# Changes to a nanobody against a bacterial cupin protein

The target was a bacterial Cupin 2 conserved barrel domain-containing protein: MNKVFCLFIIFFSISCAKIEKDYILPEEVSPDVYKVLLENEDVKVLEVTFAPGQSDNMHDHGVMTFYAVKGGKLQATLTDGTVRENKAPDGFVGHRNTRTTHQMKNMSNDTVKVIIVEHKNIKPIKN

The starting nanobody, numbered sequentially rather than by an antibody scheme: QVQLVESGGGLVQPGGSLRLSCVDSRSIISSYRNNWYRQAPGKERELVAALYSEGRTFYADSVKGRFTISRDNAKNTVYLQMRDLKPEDTAVYYCNLRDIRTGTYLPWGQGTQVTVSS

Structure prediction before any mutation:
């Protein structure tokens, strides 16, 4: 796929506007859950802590790798209202190469703690 | 040196309206995420509203339906339209811009005082 195919006949709509999507950052909208441990031009490292029953606000992630320091049962709500539930044991490692948009809730009776590394220089693949 | 200037605060009765403005003379607002914050005496600064490049918004639960964030690129200005103001909205209001690429914020301005009293 070409990065840009632009026609300047009547008006120019730079399709480049779809190259970099703005994100609703979890640490901005849910600072009680997400703490930035490290951020530079390459990575953002988040410490994620959900108290029992705690929810965050709808937010976005880029390409990420994550590690469950303290696992549990998490519920994800997507923008279309779809609800999914996942269990992760302590030490679970995952990777997502697509853009993630969701709201999360800790369905466990214990704290859930996750380390997320967002890879700023890797473009999410299309879903 | 970037300097954000907030204005439009004042004293208003409950139920009143104010429109806050945030201006940056260097014309960089269109390249950044636009955020409004407030800080009441003795409390931490809290995010009130955010405007994202794809037109999505975030509002704190305490202001949803009453506040609207917007941007006028021609004037290099970000607005916070506040309606149905309540005493609990009394605070110093700050704007800031966040560089999406680096995650850094601009230096904080002096803010603009909003006082809602009966």
């Amino acid at each position: 796929m070409n990065k840009v195919f632009c026609l300047f006949i009547i008006f120019f709509s730079i399709s480049c506007a779809k190259i970099e999507k703005d994100y609703i950052l979890p640490e901005e909208v849910s600072p009680d859950v997400y703490k930035v441990l490290l951020e530079n031009e390459d990575v953002k490292v988040l410490e994620v802590t959900f108290a029992p029953g705690q929810s965050d606000n709808m937010h976005d992630h880029g390409v990420m790798t994550f590690y469950a320091v303290k696992g549990g049962k998490l519920q994800a709500t997507l923008t279309d209202g779809t609800v999914r539930e996942n269990k992760a044991p302590d030490g679970f490692v995952g990777h997502r190469n697509t853009r993630t948009t969701h709201q999360m809730k800790n369905m466990s009776n214990d704290t859930v703690k996750v380390i997320i590394v967002e890879h700023k220089n890797i473009k999410p693949i299309k879903n | 040196q970037v300097q954000l200037v907030e204005s439009g605060g004042g004293l208003v009765q409950p139920g009143g309206s104010l429109r806050l403005s945030c201006v940056d003379s260097r014309s960089i607002i269109s390249s950044y995420r636009n955020n409004w914050y407030r800080q009441a005496p003795g409390k931490e600064r809290e995010l009130v509203a955010a405007l994202y490049s794809e037109g999505r918004t975030f509002y704190a639960d305490s202001v949803k339906g009453r506040f609207t964030i917007s941007r006028d690129n021609a004037k290099n200005t970000v607005y916070l339209q506040m309606r149905d103001l309540k005493p609990e909205d009394t605070a110093v209001y700050y704007c800031n811009l966040r560089d999406i690429r680096t995650g850094t914020y601009l230096p904080w301005g002096q803010g603009t005082q909003v006082t809602v009293s009966s």

Every structure and outcome described here was computed, and none rests on a binding measurement.

1. Binder Arg33, in CDR1, was changed to Ser. The arginine had formed salt bridges with target Asp22 and Glu28, hydrogen-bonded to the Tyr23 backbone and rested against Leu25. Predicted affinity increased, and this mutant became the running best. Serine only grazed target Asp22, but the nanobody resettled: its Tyr37 gained a hydrogen bond to target Glu28, and its Glu54 and Arg56 bonded to the Asp22 backbone. The long arginine had probably stood in the way of a better overall fit.

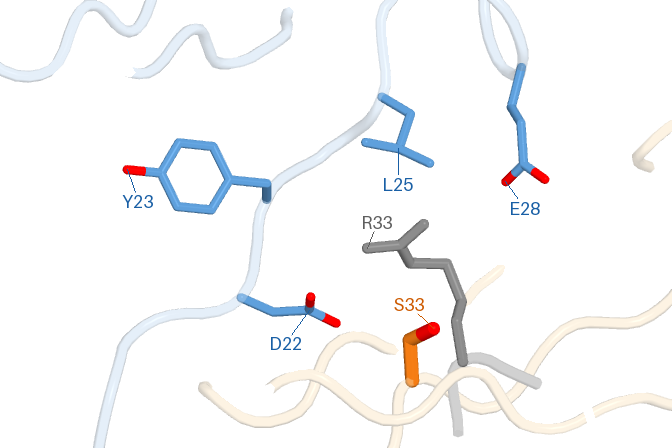
Arg33 to Ser, with the old side chain in gray, the new one in orange, and target Asp22, Tyr23, Leu25 and Glu28 in blue. In every panel, a dashed line is a polar contact in that particular model; the discussion ignores those that don't recur across predictions.

2. Binder Ser53, a CDR2 residue that only brushed target Glu20 and Asp22, was changed to Thr. The mutant came out behind the running best in the prediction. Threonine hydrogen-bonded to target Asp22, but the nanobody moved, its Glu54 and Arg56 lost their bonds to the Asp22 backbone, and Arg56 left target Ile24. The local gain apparently cost more among the neighbours.

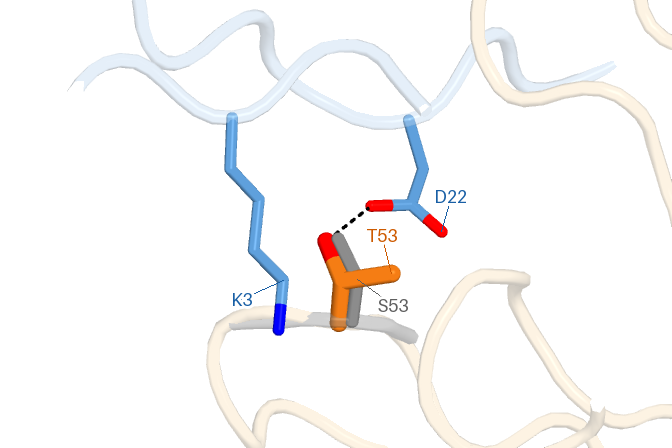
Ser53 to Thr near target Lys3 and Asp22, with the old binder superimposed on the new pose.

3. Binder Leu106, in CDR3 and without any lasting target contact, was changed to Ser. The modelled interaction got stronger, and the change was kept. Serine made no lasting contact either, although the backbone of binder Ser53 gained a hydrogen bond to target Asp22 while binder Glu54 lost one. The effect was presumably indirect, and the contacts did not explain it.

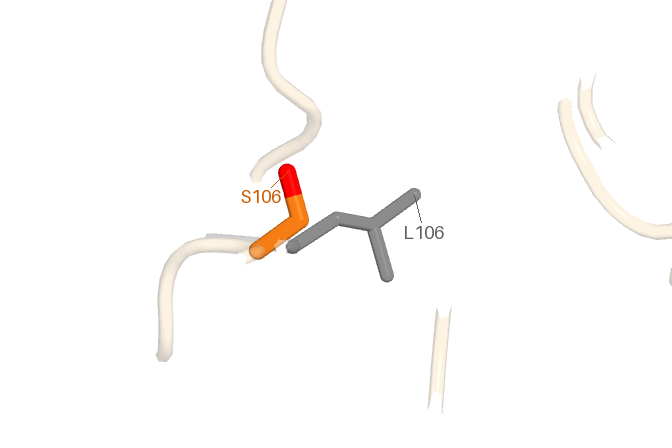
Leu106 to Ser, with no target residue near enough to be drawn.

4. Binder Ser53 to Thr was tried again, now alongside Ser106. Here the serine had bonded to the backbone of target Glu20 and, through its own backbone, to Asp22. The change was predicted to be harmless but no help, so Ser53 stayed. Threonine kept the Asp22 bond and lost the one to Glu20. Its neighbours were undisturbed this time, which may be why it was tolerated.

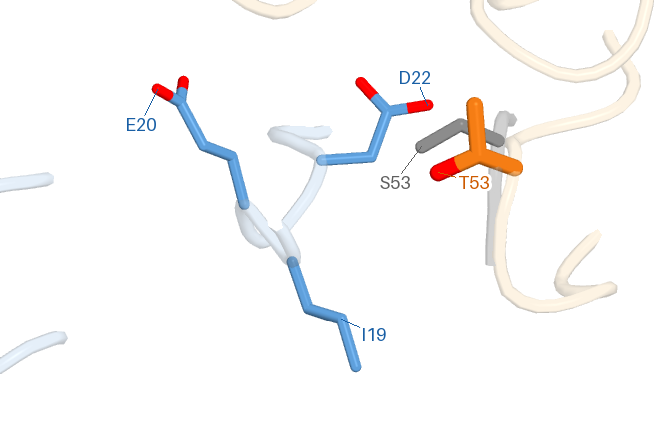
Ser53 to Thr beside target Ile19, Glu20 and Asp22.

5. Binder Ile100, which lay in CDR3 against target Glu20 and Asp22, was changed to Pro. This mutant was predicted to bind more tightly and became the running best, carrying Ser33, Pro100 and Ser106. Proline touched the same target residues. Elsewhere, binder Ser33 gained a hydrogen bond to target Asp22, binder Ser53 exchanged its earlier Asp22 bond for one to that residue's backbone, and binder Glu54 settled against target Lys21. Proline may have stiffened CDR3 in a shape that seated the other loops better.

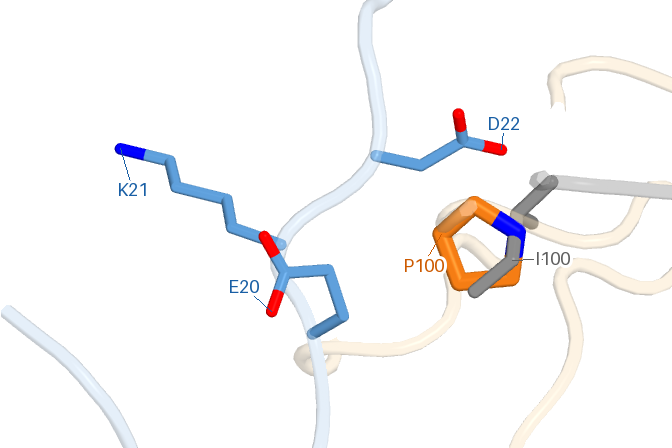
Ile100 to Pro beside target Glu20, Lys21 and Asp22.

6. Binder Arg56, in CDR2, was changed to Lys. Although close to the positive charges of target Lys21 and Arg99, the arginine had made a salt bridge with Asp60, bonded to the Asp22 backbone and leaned on Ile24. Predicted affinity decreased sharply. Lysine held no stable contact with the target, so charge alone was seemingly insufficient without the reach and hydrogen bonding of the guanidinium group.

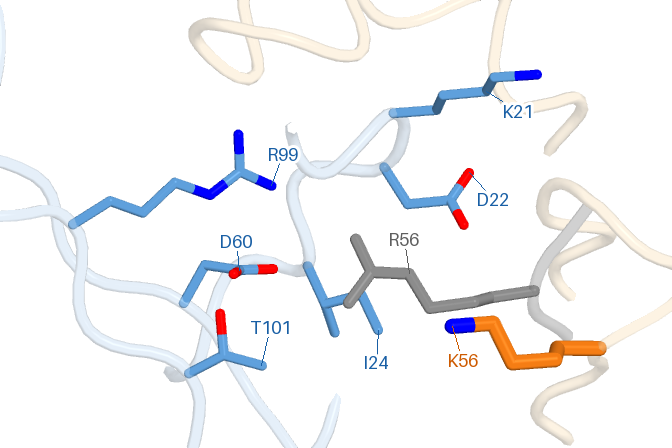
Arg56 to Lys among target Lys21, Asp22, Ile24, Asp60, Arg99 and Thr101.

7. Binder Arg56, the partner of target Asp22, Ile24 and Asp60, was next changed to Asp. The mutant fell far behind in the prediction and could not be placed reliably on the target. There were thus no new contacts to interpret, but a short acid would be expected to lose the arginine's bonds and might repel the nearby target aspartates.

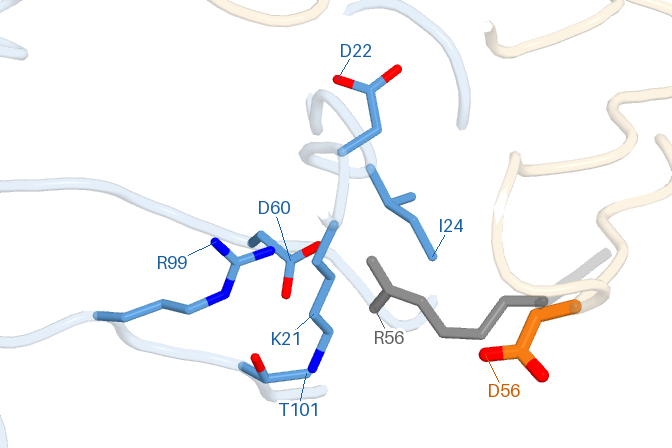
Arg56 to Asp, superimposed on the earlier design's pose near target Asp22, Ile24 and Asp60.

8. Binder Phe58, whose ring lay at the end of CDR2 against target Val29 and Asn57, was changed to Arg. The modelled interaction got much weaker. The nanobody docked differently, with the arginine pairing with target Glu27 and Glu39 close to the like charge of Lys44. These salt bridges apparently could not replace an aromatic contact that had helped set the orientation.

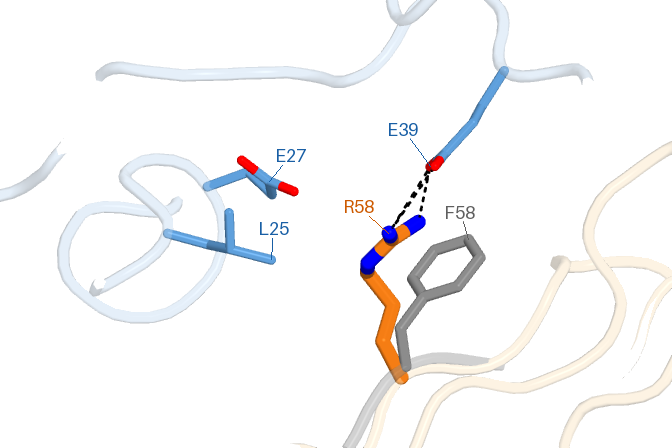
Phe58 to Arg near target Leu25, Glu27 and Glu39, with the old binder superimposed on the new pose.

9. Binder Tyr105, in CDR3 and in only glancing contact with target Leu25 and Glu28, was changed to Arg. This was predicted to be very harmful. Yet the arginine formed a salt bridge with target Glu28, and binder Tyr37 also pressed against that glutamate. The contacts gave no clear reason for the loss.

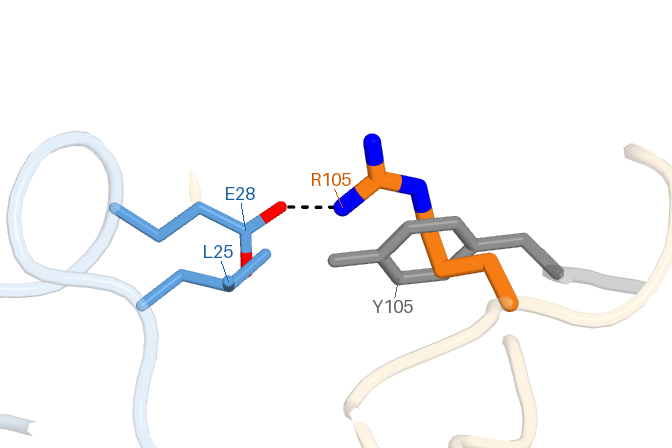
Tyr105 to Arg beside target Leu25 and Glu28.

10. Binder Pro100, resting on target Glu20 and Asp22, was changed to Tyr. The mutant was predicted to bind far more weakly than the running best. Tyrosine touched the same pair, but binder Ser53 lost its bond to the target Asp22 backbone and binder Arg101 left target Glu20. Since Ile, Pro and Tyr all reached the same residues, proline's advantage probably lay in loop shape.

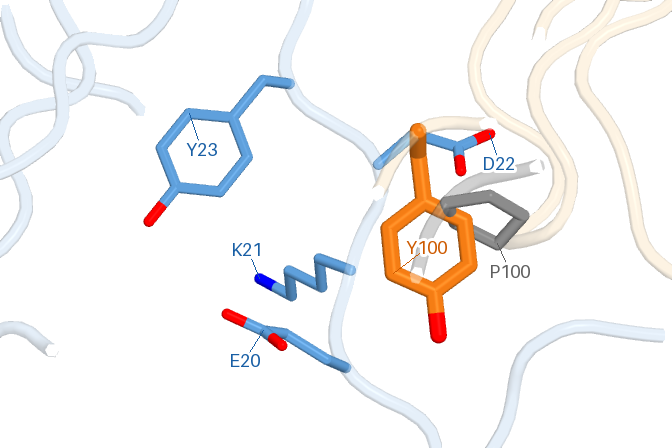
Pro100 to Tyr beside target Glu20, Lys21, Asp22 and Tyr23.

11. Binder Arg98, in CDR3, was changed to Glu. The arginine had lain along target Leu25 and Asp22, forming a salt bridge with the latter. Predicted affinity decreased greatly, and no trustworthy arrangement of the complex emerged. Reversing the charge probably turned attraction to target Asp22 into repulsion.

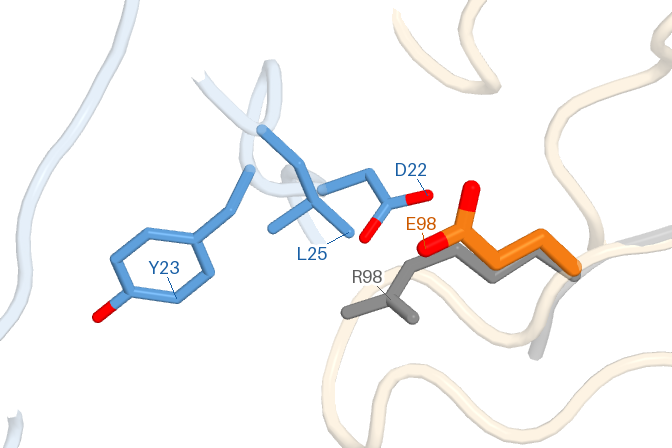
Arg98 to Glu, superimposed on the earlier design's pose near target Asp22, Tyr23 and Leu25.

12. Binder Glu54, in CDR2, was changed to Pro. The glutamate had touched target Lys21 and hydrogen-bonded to the Asp22 backbone. In the prediction, this mutant came out far behind. Proline kept neither contact, the nanobody slid, and its Ser33 and Ser53 lost their bonds to target Asp22, although its Tyr105 gained one to Glu28. The ring likely imposed a backbone geometry that did not suit this turn.

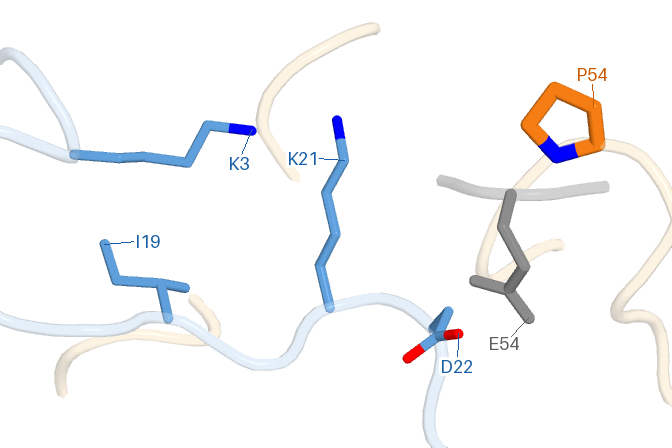
Glu54 to Pro near target Lys3, Ile19, Lys21 and Asp22.

13. Binder Tyr52, a CDR2 residue lying against target Ile24, was changed to Pro. The modelled interaction became far weaker. Proline still reached target Ile24 and also touched Asp22, but the nanobody was displaced, and its Ser33 and Ser53 lost their hydrogen bonds. New salt bridges from CDR3 to target Glu39 and Glu41 did not compensate. Loss of the aromatic ring, distortion of the backbone or both could have been responsible.

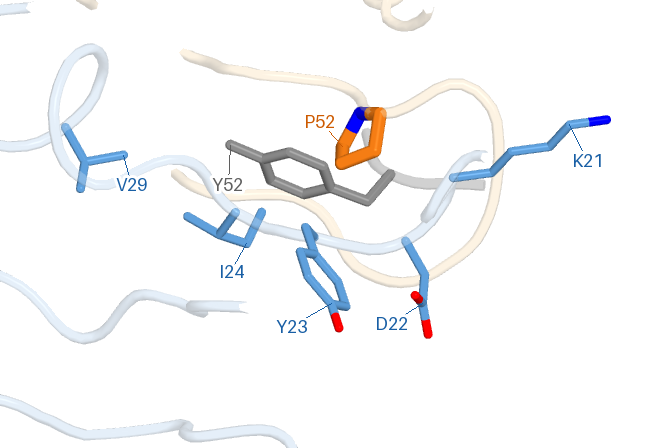
Tyr52 to Pro among target Lys21, Asp22, Tyr23, Ile24 and Val29.

14. Binder Arg56, which combined polar bonds to target Asp22 and Asp60 with packing against Ile24, was changed to Leu. A large decrease in predicted affinity followed. Leucine only skimmed target Ile24, and binder Ser53 and Pro100 lost contact with target Glu20. Together with the Lys and Asp mutants, this suggested that the site needed both arginine's length and its polar tip.

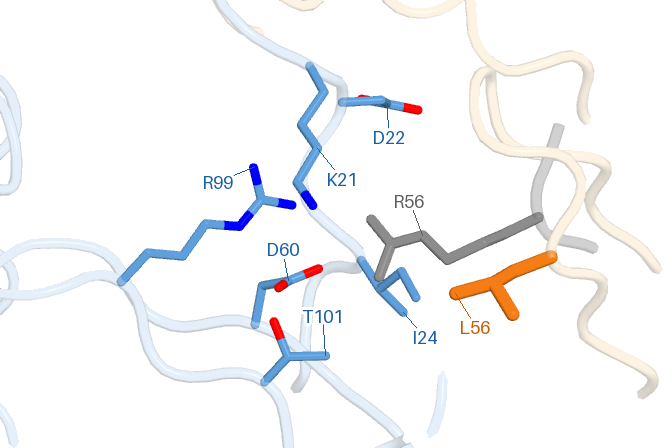
Arg56 to Leu among target Lys21, Asp22, Ile24, Asp60, Arg99 and Thr101.

15. Binder Tyr105, at the fringe of target Leu25 and Glu28, was changed to Ser. The mutant was predicted to bind much more weakly. Serine made no persistent contact, and binder Ser33 and Ser53 lost their existing bonds to the target, though the Ser53 backbone gained one to target Asp22. With Arg also unfavorable here, the tyrosine ring may have been supporting the conformation of CDR3.

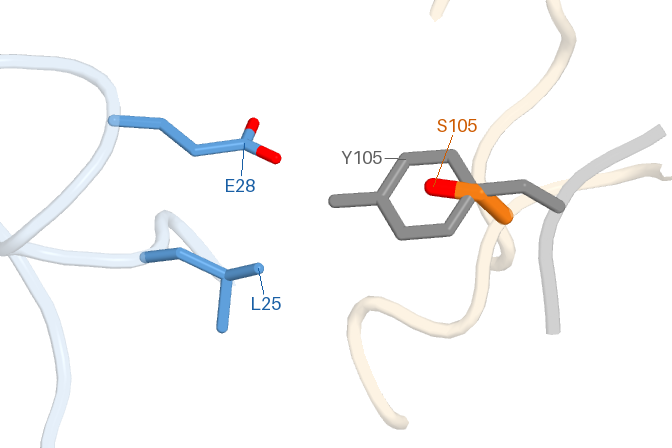
Tyr105 to Ser near target Leu25 and Glu28.

16. Binder Ser53, by now hydrogen-bonded to the backbones of target Glu20 and Asp22, was changed to Tyr. Predicted affinity decreased. Tyrosine lay against target Ile19 in place of making those bonds, and binder Pro100 lost touch with target Glu20. A small side chain seemed better able to bring a hydroxyl up to the target backbone.

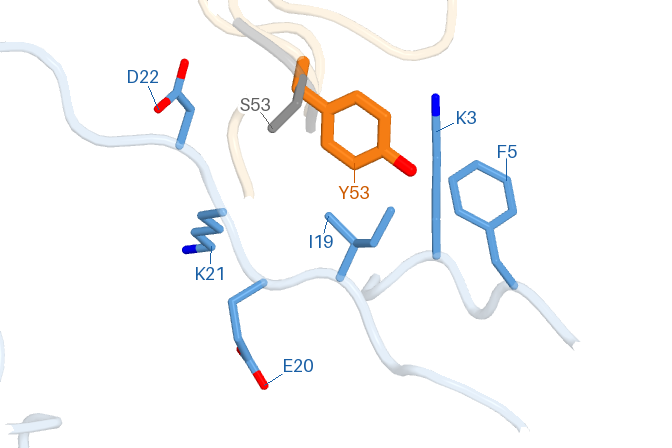
Ser53 to Tyr among target Lys3, Phe5, Ile19, Glu20, Lys21 and Asp22.

17. Binder Ser33, hydrogen-bonded to target Asp22, was changed to Ala. The change was predicted to be strongly harmful. Alanine scarcely reached that aspartate, and binder Ser53 and Glu54 lost their bonds to its backbone. Small size was apparently only part of serine's advantage over arginine, with the hydroxyl probably helping to hold the target loop against CDR2.

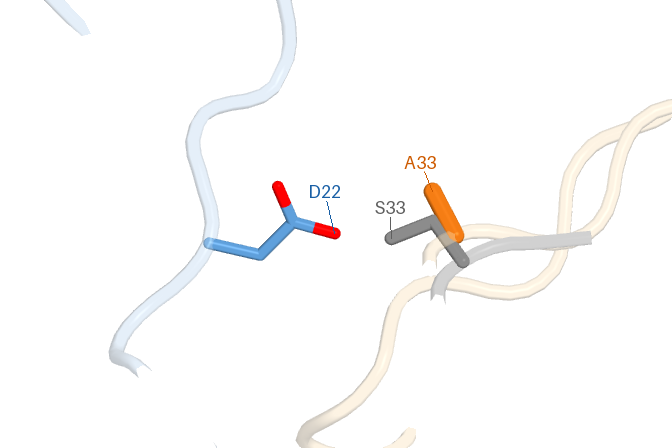
Ser33 to Ala beside target Asp22.

The best design overall was mutant 5, which combined Arg33 to Ser, Leu106 to Ser and Ile100 to Pro and came out far ahead of the starting nanobody in the prediction.

Its sequence: QVQLVESGGGLVQPGGSLRLSCVDSRSIISSYSNNWYRQAPGKERELVAALYSEGRTFYADSVKGRFTISRDNAKNTVYLQMRDLKPEDTAVYYCNLRDPRTGTYSPWGQGTQVTVSS

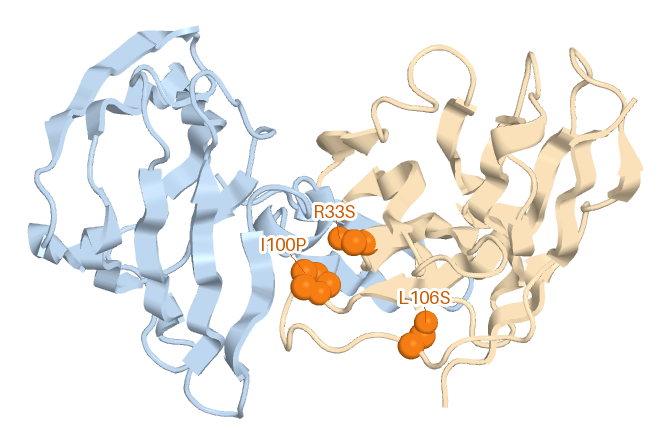
The whole final complex, with the target in pale blue, the binder in pale orange and the side chains that differ from the start as orange spheres.

The predictions favored a binder that gripped the target loop from Glu20 to Leu25, centred on Asp22. On the binder, this called for small hydroxyl side chains at 33 and 53, with Glu54 adding a bond to the target backbone. Arginine was favored at 56, where it spanned target Asp22, Ile24 and Asp60, and at 98, where it paired with Asp22 and covered Leu25. The binder's aromatic Tyr52 lay on target Ile24, and its Phe58 on Val29 and Asn57, while framework Tyr37 and Leu47, never varied, met target Glu28. In CDR3, Pro100, Tyr105 and Ser106 were preferred, perhaps for their influence on loop shape.

The predictions disfavored acids at binder positions 56 and 98, Lys or Leu at 56, proline at 52 or 54, tyrosine at 53 or 100, Arg or Ala at 33, and the tested replacements of the rings at 58 and 105. Although the target surface was acidic, arginines at 33, 58 and 105 all formed salt bridges and still fared worse than the uncharged residues of the best design. In these models, preserving the fit and hydrogen bonds around target Asp22 appeared to matter more than adding positive charge.